The target was an aldolase from Alphaproteobacteria.

Target sequence: MPNKKLSTTHEVNHALMTELEFKAVARRNKLLGYWLGDMMGLDEAAAEDYAIQVVYSDLEEPGDEDVIRKVMADIGENNLDVSEENIRQELDHLIRVARGQIEDESQ

Starting nanobody, numbered sequentially along the chain: QVQLVESGGGLVQAGASLRLSCAASGSTSGVAITLMGWYRQAPGKQRELVAAIWRGTGTTNYADSVKGRFTISRDRAKNMVYLQMNSLKPEDTAVYYCNFELRSPGSSSESWGQGTQVTVSS

The predicted pose of the binder on its target:
């Protein structure tokens, strides 16, 4: 490739990294939803519906505060013994899992 | 609290197929089964991951040595995991172990089966 196409390659790589991170955040939120759905005792269909709700709750604002607000409300409604600190720790764990999954799928 | 039992192992000739099953029993109160998988250990070697599947999403991961030949699947409602092993080679001879990861708020643990022997003769 000519050297001028190297700058185009960097722009494509940046856009791909941004797309991959967007996918990873959505995957993380889906994993979180399944985790909480199991603790709520949801059946298979209800757990899938819940996980989708968690994914969609995080589409409006930068950062994780929308998803945290959503799941903390659901935790309270279901009397689960899960703190906001537990959720933040689980999000940190699950983003690493999700990034690995998305990376593997992109190859 | 969660106990795993494997089945489906045996002695087969190279090129044959086997299907392993793993059933979970016991209480999952307060925990979620998140990752389900198969590991194997051949004589004189360390235990290695063969395949894993995320219980909720169904996302899979395979060791390079089995890609295209083995297929992991699960029955989410029954907490069962399966390994379809096709085109078996003598190199696949090992004890196969089922493993479930369990996660609760702020912690994780895992459960292992007792193992099932797979022997592939040339």
């Amino acid at each position: 490739m000519p050297n001028k196409k190297l700058s185009t390659t960097h722009e494509v790589n940046h856009a791909l990294m941004t797309e991959l991170e967007f996918k990873a955040v959505a995957r993380r939120n889906k994993l979180l939803g399944y985790w909480l759905g199991d603790m709520m005792g949801l059946d298979e269909a209800a757990a899938e519906d819940y996980a989708i709700q968690v994914v969609y709750s995080d589409l409006e604002e930068p950062g994780d505060e929308d998803v945290i607000r959503k799941v903390m409300a659901d935790i309270g409604e279901n009397n689960l013994d899960v703190s906001e600190e537990n959720i933040r720790q689980e999000l940190d764990h699950l983003i690493r899992v999700a990034r690995g999954q998305i990376e593997d799928e992109s190859q | 609290q969660v106990q795993l039992v494997e089945s489906g192992g045996g002695l087969v000739q190279a090129g044959a197929s086997l299907r392993l099953s793993c059933a979970a029993s016991g209480s999952t109160s307060g925990v979620a089964i998140t990752l389900m998988g198969w590991y194997r250990q051949a004589p004189g070697k360390q235990r290695e991951l063969v395949a894993a599947i995320w219980r909720g999403t169904g996302t899979t991961n395979y060791a390079d040595s089995v890609k295209g030949r083995f297929t992991i699947s699960r029955d989410r409602a029954k907490n069962m995991v399966y390994l379809q092993m096709n085109s078996l080679k003598p190199e696949d001879t090992a004890v196969y172990y089922c493993n479930f990861e369990l996660r609760s708020p702020g912690s994780s643990s895992e459960s292992w089966g007792q193992g099932t022997q797979v022997t592939v003769s040339s």

All structures and effects on binding described here were predicted from computer models, not measured.

The first step changed the binder's Trp54 to His, Arg55 to His and Gly56 to Met, and was predicted to be strongly deleterious. In the starting CDR2 loop, Trp54 lay against the target's Leu31 and Val97, Arg55 formed a salt bridge with target Asp38, and Gly56 grazed target Tyr34. The variant could not be placed reliably. Histidine is smaller than tryptophan and usually uncharged, so hydrophobic cover and a charge pair may both have been lost.

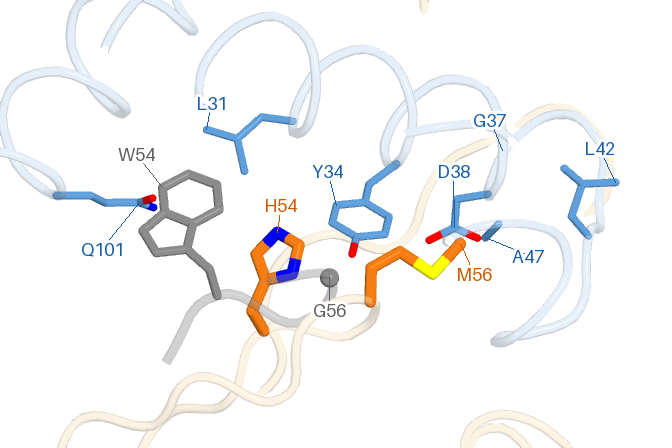
Gly56 to Met and Trp54 to His near target Leu31, Tyr34 and Asp38, with old side chains gray, new ones orange and target residues blue. These views use one predicted model apiece and draw its polar contacts as dashes; the discussion ignores those that don't recur across predictions.

Step 2, again from the starting design, combined Gly56 to Thr, Arg103 to Pro and Ser104 to Met, and ranked far worse. Arg103, in CDR3, had made a backbone hydrogen bond to the target's Trp35, paired with its Glu90 and rested against its His93. Binder Ser104 had only brushed target Trp35 and Met39. No dependable pose emerged, but proline has neither a charge nor a backbone NH, making it a plausible culprit.

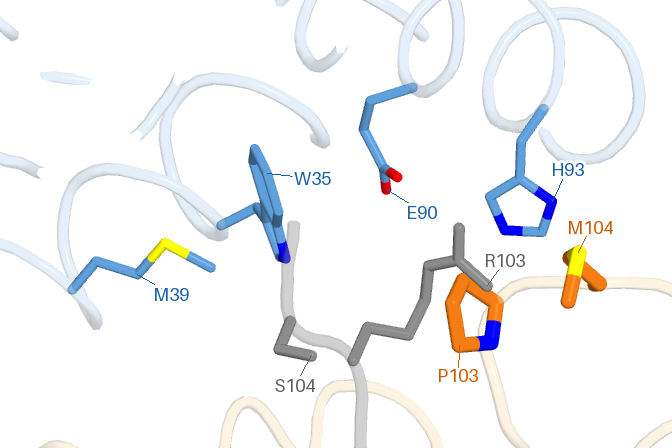
Arg103 to Pro and Ser104 to Met, overlaid on the earlier pose beside target Trp35, Met39, Glu90 and His93.

Trp54 to Leu with Thr59 to Asn, in step 3, was predicted to be very damaging. CDR2's Thr59 had sat against the target's Gln101, and the new arrangement was uncertain. Leucine is hydrophobic but lacks a broad ring, while asparagine trades threonine's methyl group for a polar amide. Either could have reduced the nonpolar contact.

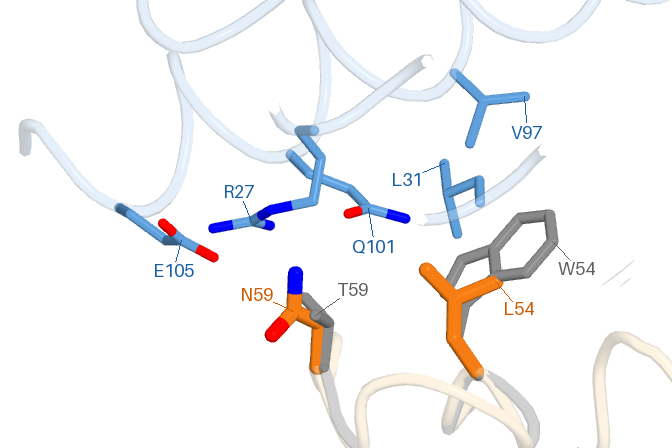
Trp54 to Leu and Thr59 to Asn, overlaid on the earlier pose near target Leu31, Val97 and Gln101.

Step 4 made Ala32 to Arg, Gly56 to Leu and Arg103 to Lys, and ranked much worse. Ala32, in CDR1, had nestled against the target's Trp35 and Asp38, where a long arginine might not fit. Lysine kept the charge at binder position 103 but not arginine's flat guanidinium group. Without a trustworthy pose, these remained possibilities only.

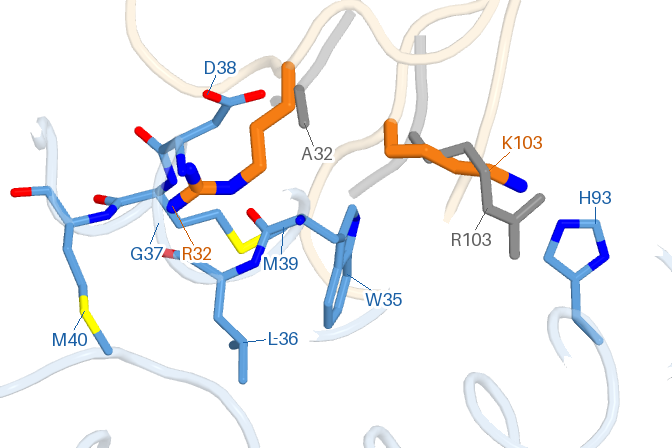
Arg103 to Lys and Ala32 to Arg, overlaid on the earlier pose by target Trp35, Asp38 and His93.

In step 5, Arg55 to Ser and Thr59 to Ser were together predicted to be deleterious. The model did not settle on a binding mode. A short, neutral serine could not reproduce the salt bridge to target Asp38, and the other serine offered less surface to target Gln101.

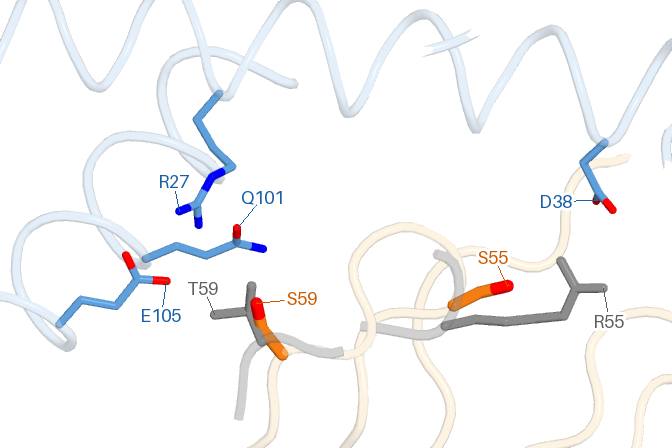
Thr59 to Ser and Arg55 to Ser, with target Asp38, Gln101 and Glu105.

Step 6 introduced Thr34 to Tyr, Ser104 to Val and Gly106 to Arg, and was predicted to be severely damaging. All had been marginal contacts: the binder's Thr34 and Ser104 skimmed target Trp35, and its Gly106 skimmed target Asn86 and Gln89. The variant's position was unresolved, and the old contacts did not explain so large a loss. Bulkier side chains may have crowded the interface or reshaped the loops.

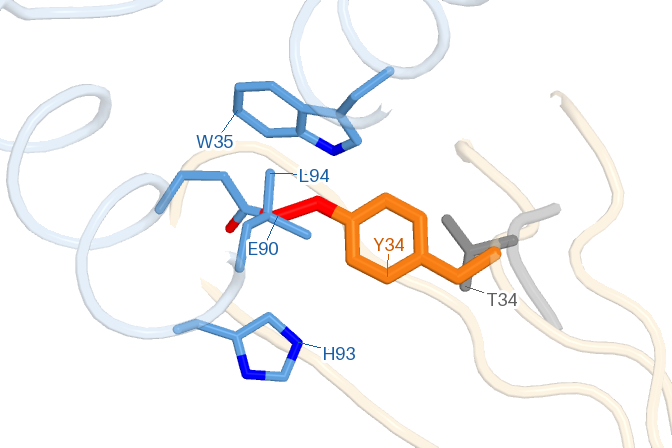
Thr34 to Tyr, with target Trp35, Glu90, His93 and Leu94.

Arg55 to Ser, Gly56 to Tyr and Ser104 to Pro made up step 7, which ranked far worse. No credible complex was obtained. The charge facing target Asp38 was again removed, and the larger drop than in step 5 suggested an added cost from the tyrosine or from a proline stiffening CDR3.

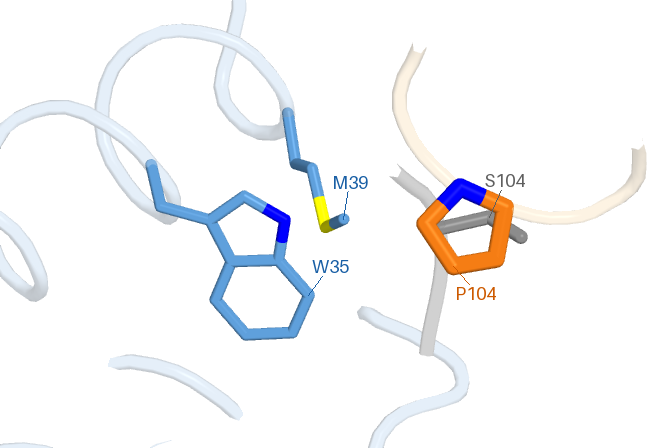
Ser104 to Pro, overlaid on the earlier pose next to target Trp35 and Met39.

Step 8 paired Trp54 to Tyr with Arg55 to Lys and was predicted to be neutral. Tyr54 kept the contact with target Val97 but not Leu31, and Lys55 preserved the salt bridge to target Asp38. The binder's Ile33 gained a backbone hydrogen bond to Asp38. Its framework residue Arg76 switched its salt bridge from Asp38 to target Glu44 and hydrogen-bonded to target Tyr34. An aromatic ring followed by a positive charge thus seemed sufficient here, but the starting design remained the best design so far.

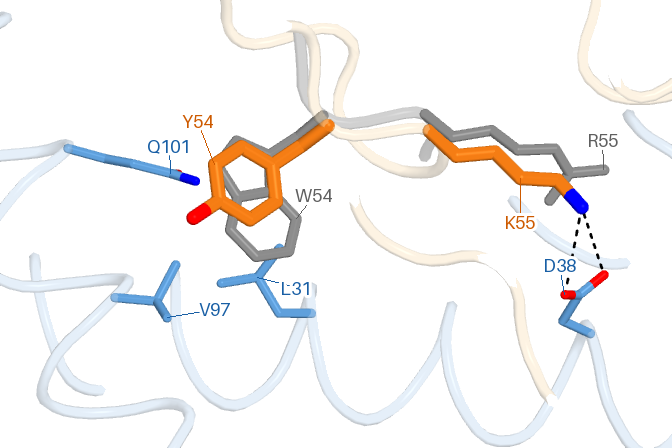
Trp54 to Tyr and Arg55 to Lys, with target Leu31, Asp38 and Val97.

Step 9 tried Asn61 to Asp, Ser104 to Gln and Pro105 to Glu, with a strongly deleterious prediction. The binder's Pro105 had been tucked among target Trp35, Met39, Val82 and Asn86, a largely nonpolar site ill suited to a carboxylate. Binder Asn61 had lightly touched target Asp104, which an aspartate might repel. Both explanations were tentative, as the variant could not be positioned with confidence.

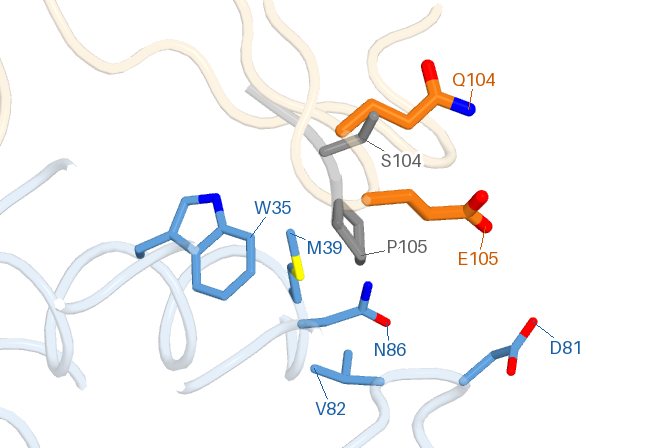
Pro105 to Glu and Ser104 to Gln, overlaid on the earlier pose among target Trp35, Met39, Val82 and Asn86.

With Arg55 to Gly, Gly56 to Tyr and Pro105 to Gly, step 10 ranked worse. Its pose was also unreliable. The glycines removed the side chains that had met target Asp38 and the patch around target Met39 and Val82, and probably loosened both loops.

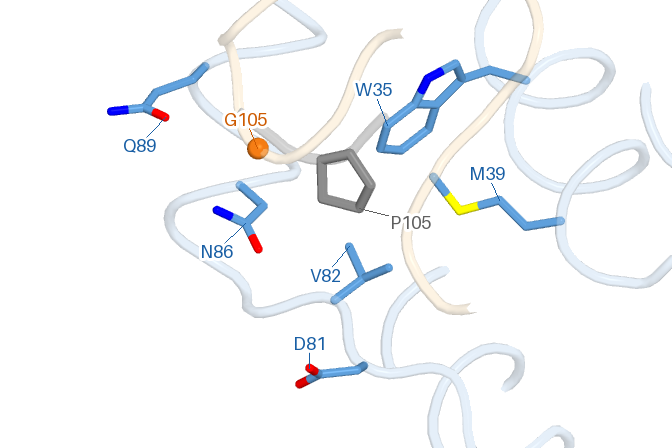
Pro105 to Gly, with target Trp35, Met39, Val82 and Asn86.

Step 11, Thr57 to Ile with Arg103 to Thr, was predicted to be highly damaging. CDR2's Thr57 had leaned on target Tyr34, but where the isoleucine lay was unclear. Threonine at binder position 103 was too short and uncharged to replace the pairing with target Glu90, a likely source of the loss.

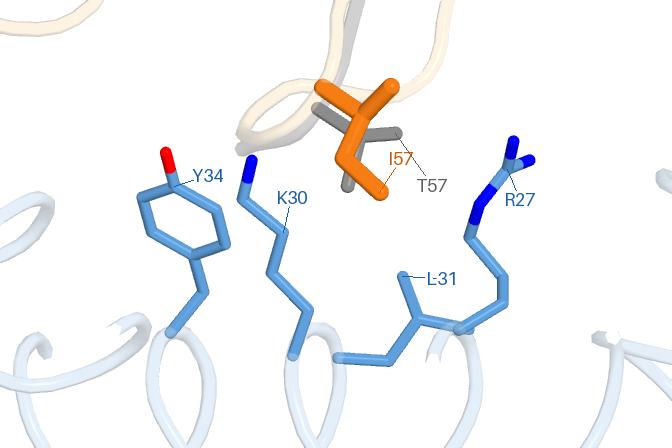
Thr57 to Ile, with target Arg27, Lys30, Leu31 and Tyr34.

Step 12 combined Ala32 to Val with Thr57 to Ile and ranked far better. Val32 kept alanine's contacts with target Trp35 and Asp38 and also reached Met39. Ile57 extended from target Tyr34 to Leu31 and Arg27. The binder's Arg103 gained a hydrogen bond to target His93, while its Trp54 lost target Leu31 and its Arg76 lost target Tyr34. Slightly larger hydrophobic side chains appeared to cover the helical surface more fully, although neither substitution was tested alone. The result also pointed to Arg103 to Thr as the problem in step 11. This became the best design so far.

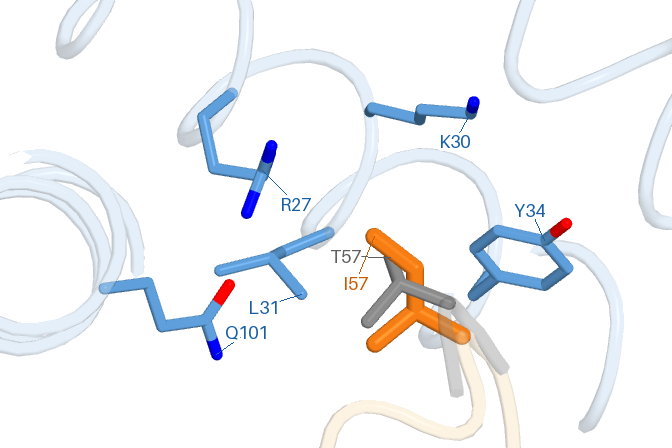
Thr57 to Ile, with target Arg27, Leu31, Tyr34 and Gln101.

On that background, step 13 added Gly30 to Asn, Thr34 to Val and Gly56 to Trp, and was predicted to be beneficial. Neither Asn30 nor Val34, both in CDR1, held a steady target contact. Trp56, however, lay against target Tyr34 and Ala47, where glycine had offered almost nothing, making its ring the likeliest contributor. The binder's Trp54 picked up target Gln101, and its Thr59 met target Glu105 with a hydrogen bond. Val32 lost target Met39, and Arg76 lost its salt bridge to target Asp38. All three substitutions were carried forward.

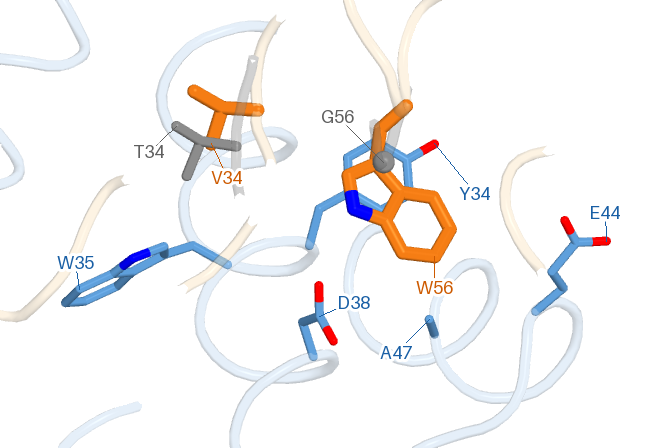
Gly56 to Trp and Thr34 to Val, with target Tyr34, Trp35, Asp38 and Ala47.

Step 14 made Thr28 to Ser, Trp56 to Phe and Thr59 to Ile, and was predicted to be advantageous. Binder position 28 had no stable contact before or after. Phe56 stayed on target Tyr34 and exchanged Ala47 for Trp35 and Asp38. Ile59 gave up the hydrogen bond to target Glu105 and rested on target Gln101, which Trp54 released. Val32 regained target Met39, and Arg76 regained target Tyr34. The smaller ring may have fitted more snugly beside the target's aromatics, though the credit could not be divided. This variant became the best design so far.

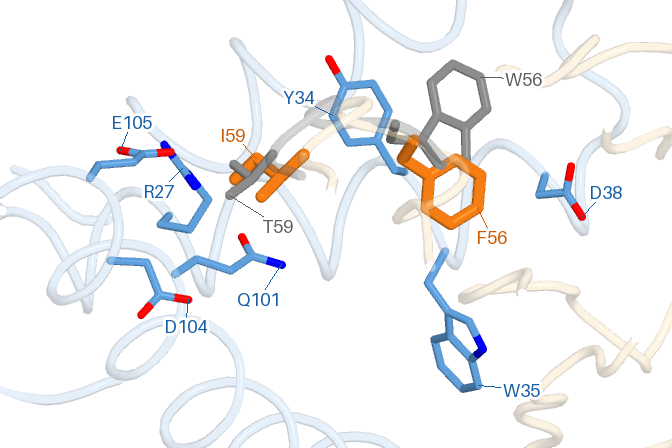
Trp56 to Phe and Thr59 to Ile, with target Tyr34, Trp35, Asp38, Gln101 and Glu105.

Asn30 to Leu, Val32 to Asp and Arg103 to Glu, in step 15, ranked far worse than that design. Binder Asn30 had been only at the fringe of target Met39 and Asp81. No convincing pose was found, but repulsion was a reasonable inference: the aspartate replaced a valine touching target Asp38, and the glutamate replaced the partner of target Glu90.

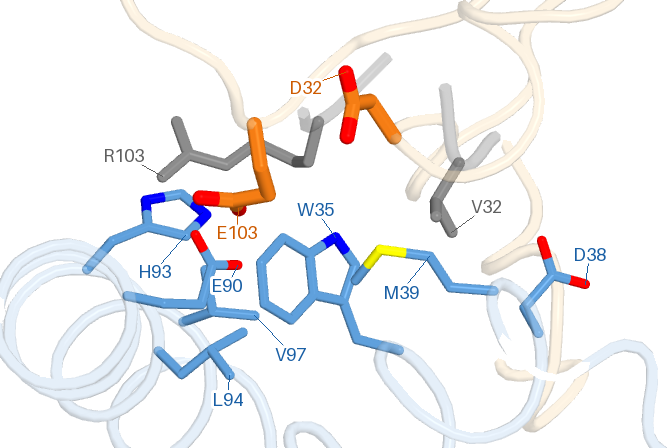
Arg103 to Glu and Val32 to Asp, overlaid on the earlier pose near target Trp35, Asp38 and Glu90.

Step 16 changed Phe56 to Trp and Ile57 to Asp, and was predicted to be strongly deleterious. Ile57 had covered target Arg27, Leu31, Tyr34 and Gln101, whereas Asp57 left Tyr34 and hardly reached the others, forming no salt bridge with Arg27. Trp56 kept target Tyr34 and hydrogen-bonded to Asp38 but lost Trp35. The binder's Arg103 also lost its hold on Trp35, including the backbone hydrogen bond, and Arg76 lost Tyr34. Since Trp56 had been part of an improvement in step 13, the charge at a hydrophobic position was probably the larger cost.

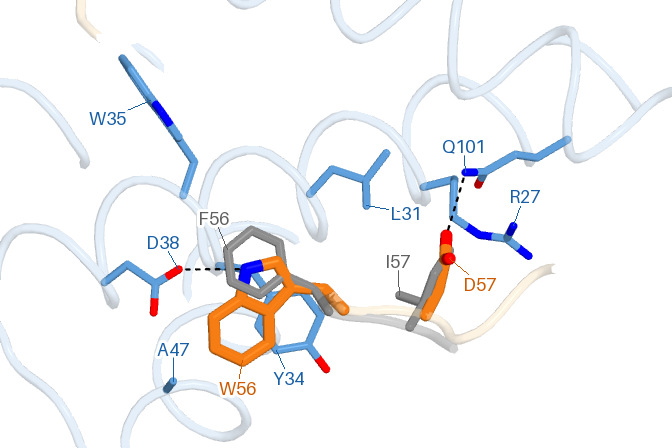
Phe56 to Trp and Ile57 to Asp, with target Arg27, Leu31, Tyr34, Trp35 and Asp38.

Step 17 brought together Trp54 to Lys, Ser104 to Pro and Pro105 to Gly, and ranked much worse. The variant had no well-defined placement. Lysine put a charge where a ring had met target Val97, and moving the proline back a position probably altered CDR3 while vacating the site by target Trp35, Met39 and Val82.

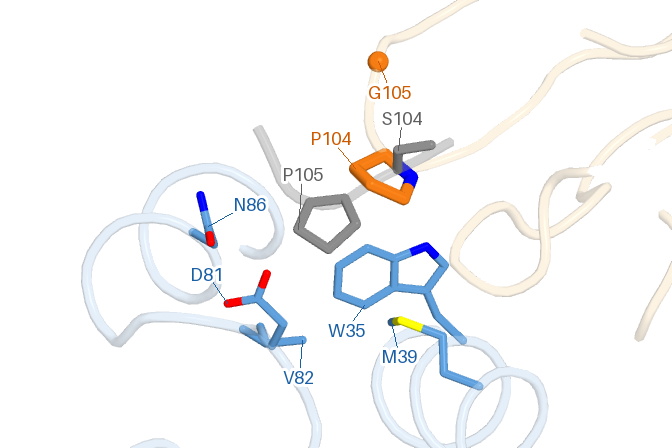
Pro105 to Gly and Ser104 to Pro, overlaid on the earlier pose by target Trp35, Met39 and Val82.

The best design overall came from step 14. It ranked far better than the start and had a confidently predicted interface. It carried Thr28 to Ser, Gly30 to Asn, Ala32 to Val, Thr34 to Val, Gly56 to Phe, Thr57 to Ile and Thr59 to Ile.

Final sequence: QVQLVESGGGLVQAGASLRLSCAASGSSSNVVIVLMGWYRQAPGKQRELVAAIWRFIGITNYADSVKGRFTISRDRAKNMVYLQMNSLKPEDTAVYYCNFELRSPGSSSESWGQGTQVTVSS

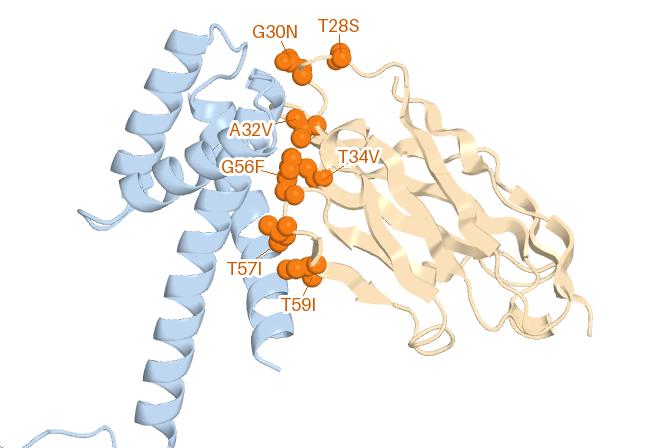
The whole final complex, with the target pale blue, the binder pale orange and side chains that differ from the start as orange spheres.

The predictions favored a binder that covered the target's helical patch of Leu31, Tyr34, Trp35 and Met39 with well-fitted hydrophobic side chains: valine at binder position 32, an aromatic ring at 56 and isoleucine at 57. They also favored an aromatic at 54 against target Val97, isoleucine at 59 against target Gln101, and proline at 105 beside target Trp35, Met39 and Val82. Positive charges complemented the target's acids, with arginine or lysine at 55 for Asp38, Arg76 for Glu44, and Arg103 for Glu90, the last also holding target Trp35 and His93.

The predictions disfavored acidic residues at binder positions 32, 57, 103 and 105, loss of the ring at 54 or the charge at 55, and any tested replacement of Arg103, Ser104 or Pro105. Because substitutions always came in groups, these preferences were inferred from patterns across steps and were less certain for any single position.